Biochemist: The target is the ribonuclease P protein component from a candidate division KSB1 bacterium: MTNEARRRHGLPKAEILRGTKRFQELFETGRHQRGQLVDMVWMKAGRRQVAFATSRRVKRAVQRNAIKRRLREAYRLEQHAFAAGAAIIFIGHARILEADFEAVRAGMRKLARVLSAAGN

The starting minibinder is: SNEEKKKAIEENFEELFKFFKKQMKKKGVSEEESKKRLEFLSKMKDKLLKLVEEKSKEGKEASDKELMAVFQDKMAEFFVKFFYN

Predicted structure:
Amino acid sequence: MTNEARRRHGLPKAEILRGTKRFQELFETGRHQRGQLVDMVWMKAGRRQVAFATSRRVKRAVQRNAIKRRLREAYRLEQHAFAAGAAIIFIGHARILEADFEAVRAGMRKLARVLSAAGN
Amino acid sequence: SNEEKKKAIEENFEELFKFFKKQMKKKGVSEEESKKRLEFLSKMKDKLLKLVEEKSKEGKEASDKELMAVFQDKMAEFFVKFFYN
């Protein structure tokens, strides 16, 4: 299938298909790194792509969304510590709801160091 | 167009259904549990199609960036719920 065929049908197929392949790769080959507050499932990639999720132990939608919001904000503030191009799913634990926000940020920085060490 | 986007979403999810059916069979997931997981993907597809339809009712074209953001968020949730310990 050529790039021209994708252009003739509009680009939503190309964007969604690329996202699909990325998740399939993460599912099959992603590396897992656990932390006290935040885990990551990740792989090297040509550019940075991130997604945020909550541990399946957290059942209530309000709590799940609150954890994702804290992860997004922590990543926004720490994103420059992540040196290599990577596709990452960040997974927040329930304990984030009780943690100081600085502890969530520190967890992100620890994950960034793991990613940088793997790129060396 | 919104019509092209609906078609692309449907084709993309057909590929996703095939991929995850294969993975669940490989991992020995029961047929009953497999059906539940595929229903999650089906609801994700319907949410994306609904977003496109809502934009059509407003006389607007659905944003590729918005559709991808919803897709990525729901896919991460799906992965964590069913495939990550």

Where do they meet?

Structural biologist: The binder's first and third helices lie against a helical stretch of the target, including I16, T20, F23 and F27. The third helix and the tail also reach the target's sheet, around V41, A53, I89 and I91, and its basic residues R56, R64, K68 and R72. Every structure and outcome here is a computed prediction, untested by experiment.

Biochemist: What does F83M do, near the end of the binder's third helix?

Structural biologist: Predicted binding is unchanged. Methionine rests against target F27, as phenylalanine does. Binder F19 and Q23 lose touch with that ring while M75 gains it, so a flexible hydrophobic side chain seems an adequate substitute. The starting design remains the current lead.

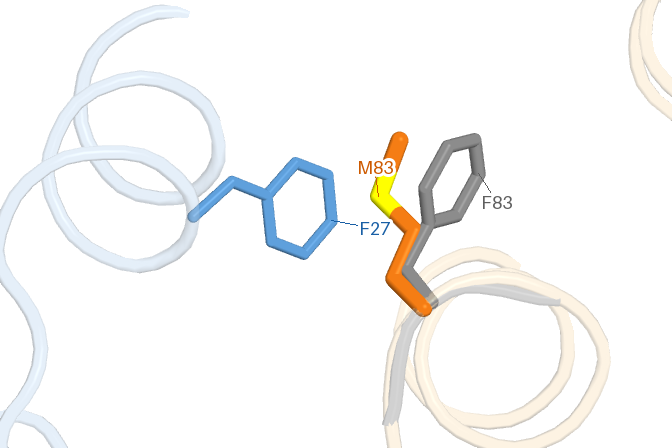
Close-up of F83M beside target F27, with the old side chain gray, the new one orange and the target blue. These views use one predicted model apiece and draw its polar contacts as dashes; the text goes by what most predictions agree on, which may be fewer bonds.

Biochemist: And N12M, in the first helix?

Structural biologist: It ranks about the same. Asparagine touches target I16 and hydrogen bonds to target T20. Methionine keeps only the I16 contact, which suggests the hydrogen bond is dispensable.

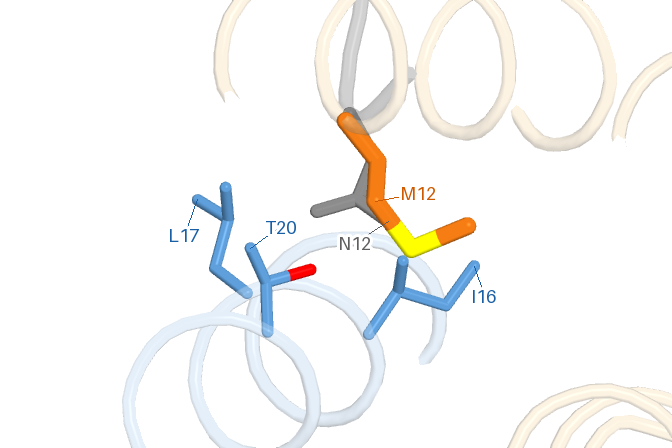
N12M with target I16, L17 and T20.

Biochemist: What about A8P, a turn earlier?

Structural biologist: The swap is computed to be neutral. Alanine leans on target K13, whereas proline has no lasting contact. Proline often disrupts helices, but it appears tolerated this close to the binder's N-terminus.

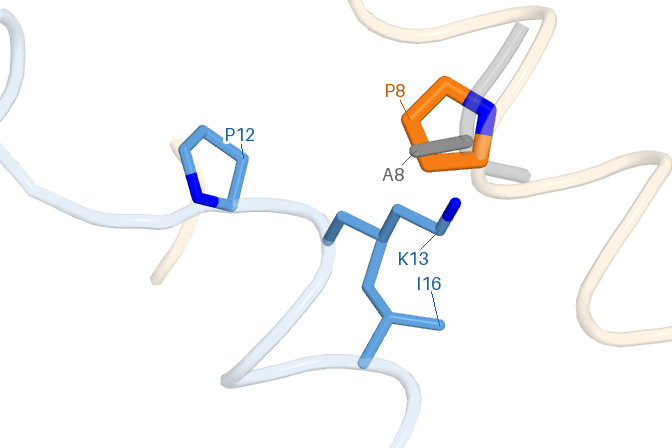
A8P with target P12, K13 and I16.

Biochemist: How does A76T fare in the third helix?

Structural biologist: No change in affinity is expected. Alanine only grazes the target, while threonine settles against target F23, A51, A53 and I89. However, binder D73 loses its salt bridge to target R72, and binder V80 leaves target S55. The gains and losses may cancel.

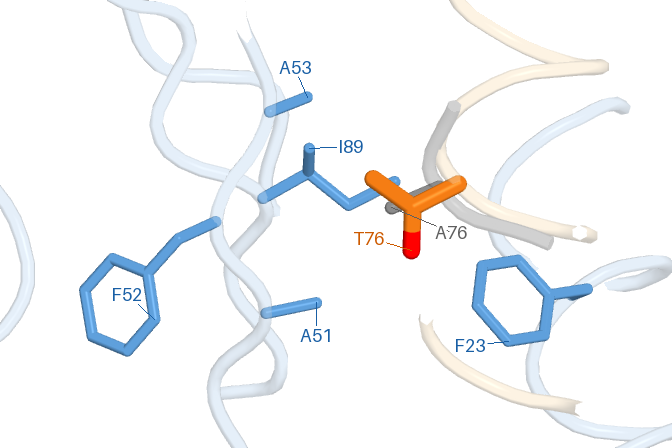
A76T with target F23, A51, F52, A53 and I89.

Biochemist: Suppose position 8 takes a charge, with A8D.

Structural biologist: That candidate ranks level with the current lead, still the starting design. Aspartate keeps alanine's contact with target K13 and adds a hydrogen bond to its backbone. Since proline is tolerated too, this position probably contributes little.

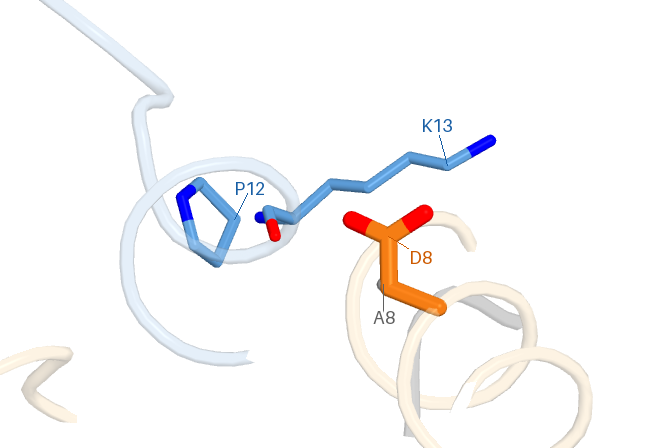
A8D with target P12 and K13.

Biochemist: What does F71Y do in the third helix?

Structural biologist: It leaves predicted binding where it is. Phenylalanine lies over target G19 and T20. Tyrosine lies over target I16 and G19 and hydrogen bonds to I16 and T20. Those bonds may only repay the cost of taking a hydroxyl out of water.

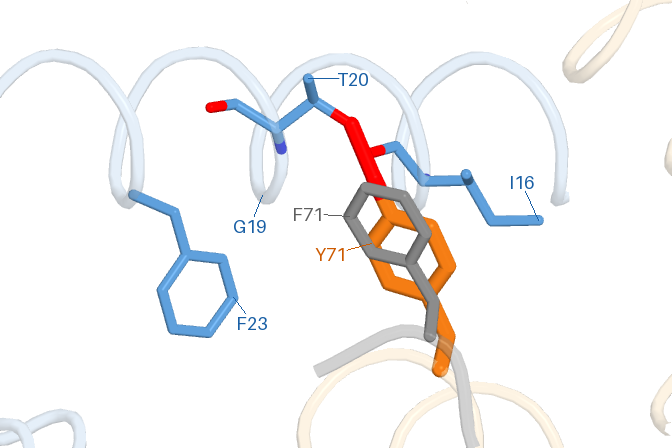
F71Y with target I16, G19, T20 and F23.

Biochemist: And N12A?

Structural biologist: Predicted binding is improved, and this becomes the current lead. Alanine keeps the contact with target I16 and gives up the hydrogen bond to T20. Elsewhere, binder F20 and F79 gain target F23, binder Q72 loses it, and binder A76 meets target I89. Methionine sheds the same hydrogen bond without benefit, so alanine's small size may be what helps, letting the helices settle against the target.

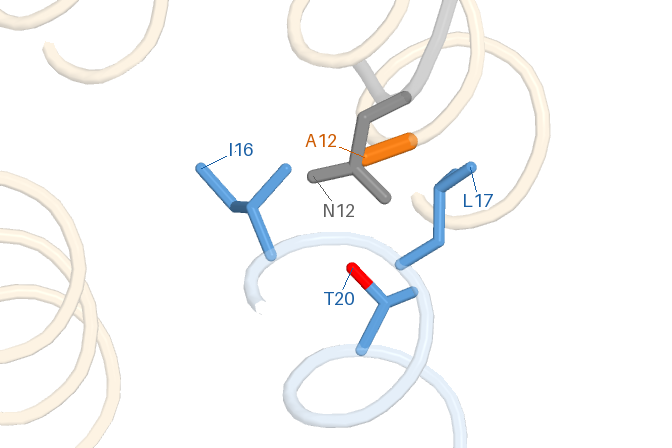
N12A with target I16, L17 and T20.

Biochemist: With N12A in place, what happens with Y84R in the tail?

Structural biologist: The candidate is predicted to bind worse. Tyrosine fits against target H32, D39, V41 and I91 and hydrogen bonds to R34 and D39. Arginine makes only hydrogen bonds, to target H32 and through its own backbone to target R56, and the binder shifts position. The ring seems to supply a fit against the sheet that a flexible, charged chain cannot.

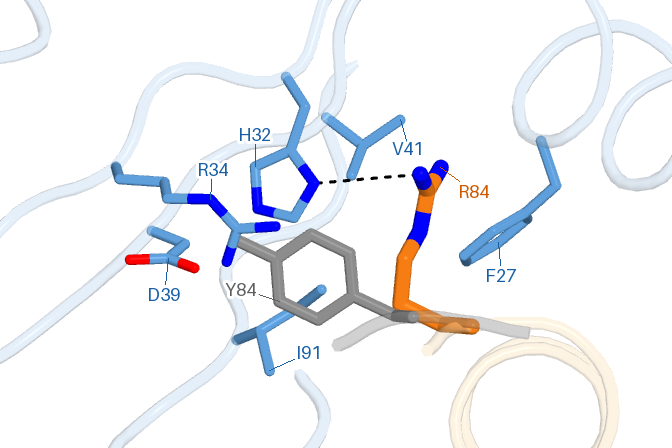
Y84R with target F27, H32, R34, D39, V41 and I91.

Biochemist: How about L16F, in the first helix?

Structural biologist: It is expected to reduce affinity. Leucine touches just target T20, and phenylalanine reaches F23 and Q24 as well. Yet binder F71 loses target I16, so the larger ring may disturb the neighboring packing.

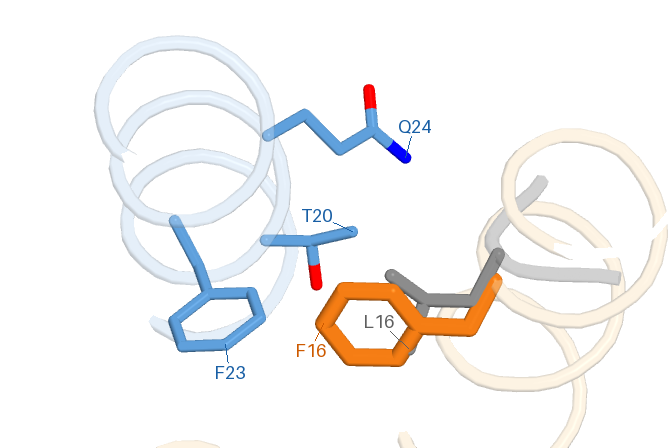
L16F with target T20, F23 and Q24.

Biochemist: Does the charge reversal E11K matter in that helix?

Structural biologist: It makes no difference to the ranking. In the current lead, glutamate only brushes target K13 and L17, and lysine lies against L17. Either charge seems acceptable at this edge of the interface.

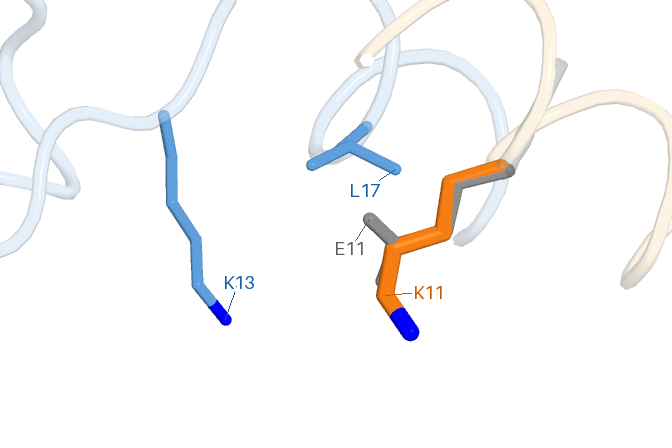
E11K with target K13 and L17.

Biochemist: What does L16W give?

Structural biologist: This swap is computed to be unfavorable. Tryptophan extends leucine's contact with target T20 to F23, Q24 and F27, and hydrogen bonds to T20. Meanwhile, binder F20, Q23 and F71 lose target F23, F27 and G19, respectively. Both aromatic swaps add contacts at their neighbors' expense, which suggests limited room here.

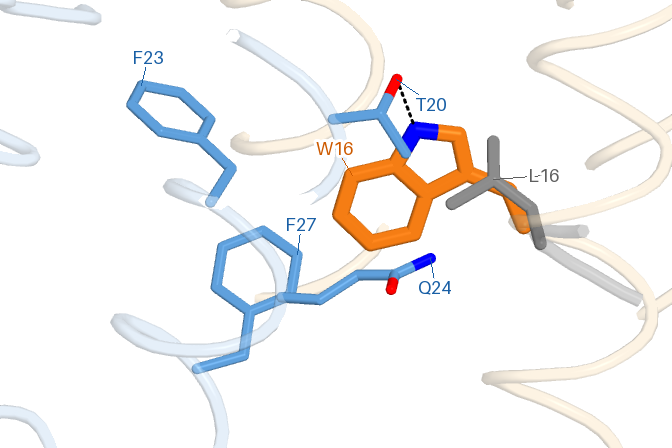
L16W with target T20, F23, Q24 and F27.

Biochemist: And Q72F, in the third helix?

Structural biologist: That is expected to enhance affinity, and it joins N12A in the current lead. Glutamine hardly reaches target Q49, V50 and A51. Phenylalanine contacts all three, plus target F23 and L26, apparently filling a largely hydrophobic gap between the target's helix and sheet. Next door, binder D73 loses a salt bridge to target K68, but gains contact with target A51 and a hydrogen bond to the backbone of F52.

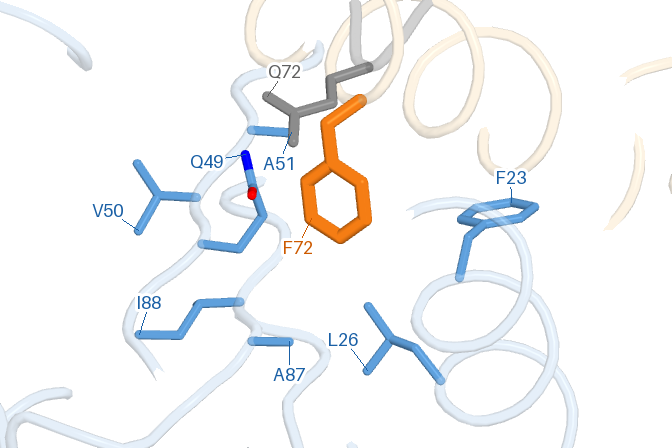
Q72F with target F23, L26, Q49, V50, A51, A87 and I88.

Biochemist: On that background, what comes of M68E, a turn earlier?

Structural biologist: Predicted binding holds steady. Methionine covers target E15, I16 and G19. Glutamate forms salt bridges with target R22 and R47 and a hydrogen bond to Q49, but sits near the like charge of target E15. Binder F72 and D73 also lose some contacts, so it looks like an even trade.

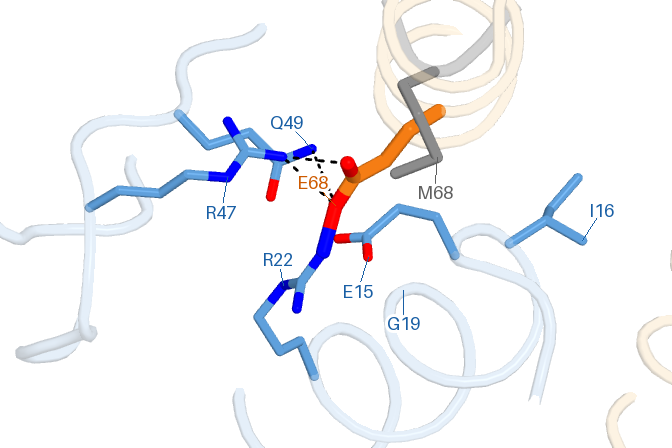
M68E with target E15, I16, G19, R22, R47 and Q49.

Biochemist: How does Y84R behave with Q72F present?

Structural biologist: It ranks worse here too. Arginine keeps the backbone hydrogen bond to target R56 and bonds to H32, but loses tyrosine's packing on the sheet and its bonds to target R34 and D39. A penalty on both backgrounds points to the tyrosine itself being important.

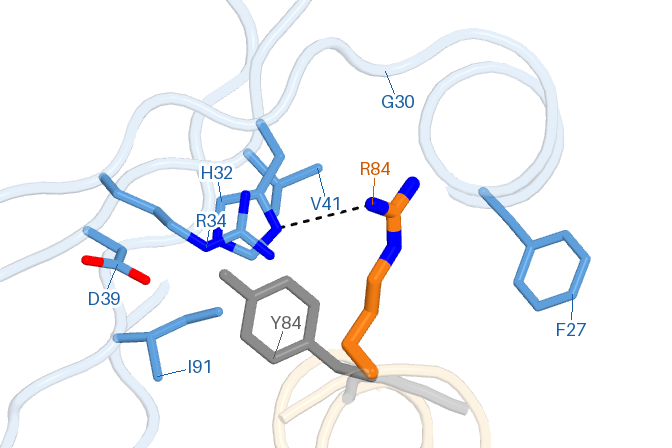
Y84R with target F27, G30, H32, R34, D39, V41 and I91.

Biochemist: What about F79L, in the third helix?

Structural biologist: Predicted binding is greatly reduced. Phenylalanine spans target F23, F27 and V41, while leucine reaches only F23. Binder F20 also loses target F23, and binder F72 loses target V50 and A51. Being hydrophobic is apparently not enough: the ring's reach seems to hold this cluster together.

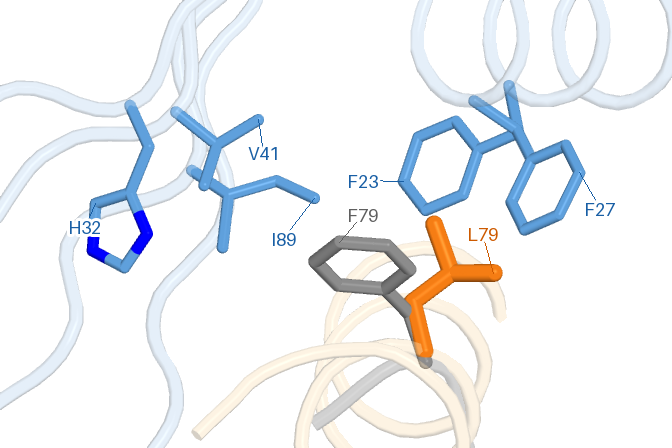
F79L with target F23, F27, H32, V41 and I89.

Biochemist: And K81Q, two residues along?

Structural biologist: The candidate ranks worse. Both residues hydrogen bond to target R56 through their backbone, and the only contact lost is a distant one, between binder F71 and target I16. The contacts don't explain this result.

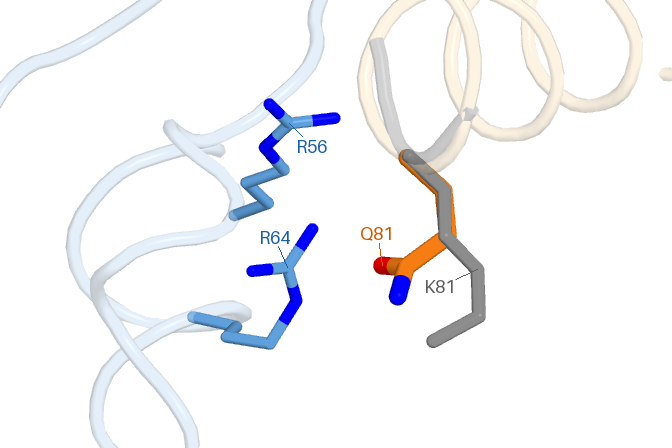
K81Q with target R56 and R64.

Biochemist: What does A69Q do, earlier in that helix?

Structural biologist: It is predicted to bind about as well as the current lead. Alanine has no persistent contact, and glutamine adds a hydrogen bond to the backbone of target V50. That bond may be little better than one made with water.

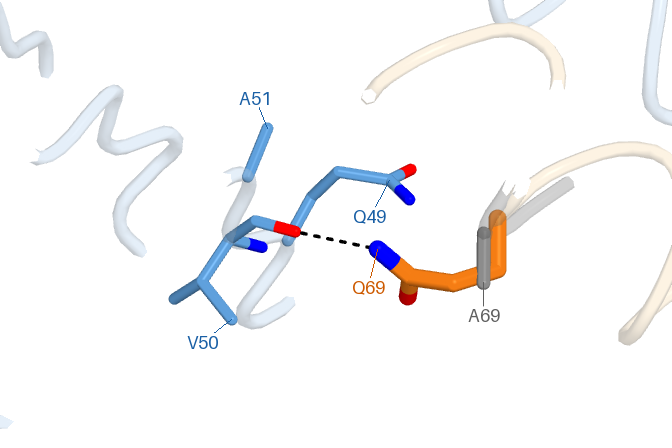
A69Q with target Q49, V50 and A51.

Biochemist: How does K7E fare in the first helix?

Structural biologist: Predicted binding is reduced. Neither residue holds a contact with the target, yet binder F72 loses target F23, V50 and A51 and moves onto G19. The effect is presumably indirect, and the contacts don't reveal how it arises.

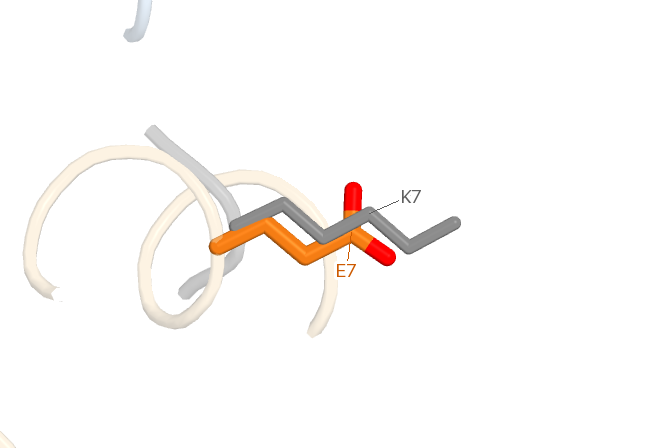
K7E, with no target residue near enough to be drawn.

Biochemist: And F83G?

Structural biologist: It is computed to be strongly unfavorable. Glycine all but loses phenylalanine's contact with target F27, and the binder shifts. Binder F19 leaves target F27 and E28, and binder F20 leaves target F23. Since methionine is tolerated, the position probably needs hydrophobic bulk more than a ring, and glycine may also loosen the end of the helix.

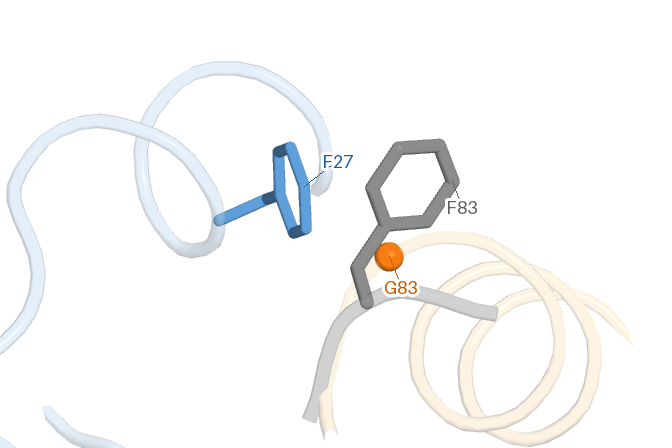
F83G with target F27.

Biochemist: Which design comes out best overall?

Structural biologist: The one carrying N12A/Q72F, which ranks far better than the start and has a confidently predicted interface: SNEEKKKAIEEAFEELFKFFKKQMKKKGVSEEESKKRLEFLSKMKDKLLKLVEEKSKEGKEASDKELMAVFFDKMAEFFVKFFYN

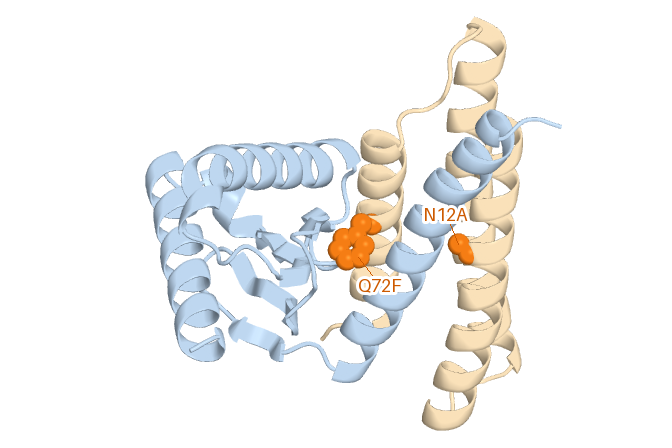
The whole final complex, with the target pale blue, the binder pale orange and the side chains that differ from the start as orange spheres.

Biochemist: So what does this target want from a binder?

Structural biologist: The predictions favor a hydrophobic cluster around target F23 and F27 that extends onto the sheet. On the binder, that means phenylalanine at 72 and 79, each linking the target's helix to its sheet, and a sizable hydrophobic residue at 83, either phenylalanine or methionine. Binder F19, F20 and M75 complete the cluster, though they go unvaried here. Tyrosine at 84 supplies both packing and hydrogen bonds, and in the first helix alanine is preferred at 12 and leucine at 16.

The predictions argue against shrinking binder F79, stripping the side chain from 83, or putting aromatic rings at 16 or arginine at 84. They also favor keeping the lysines at 7 and 81, for unclear reasons. Extra hydrogen bonds or salt bridges from binder positions 8, 68, 69 and 71 bring no computed gain, so well-fitted hydrophobic packing appears to matter more.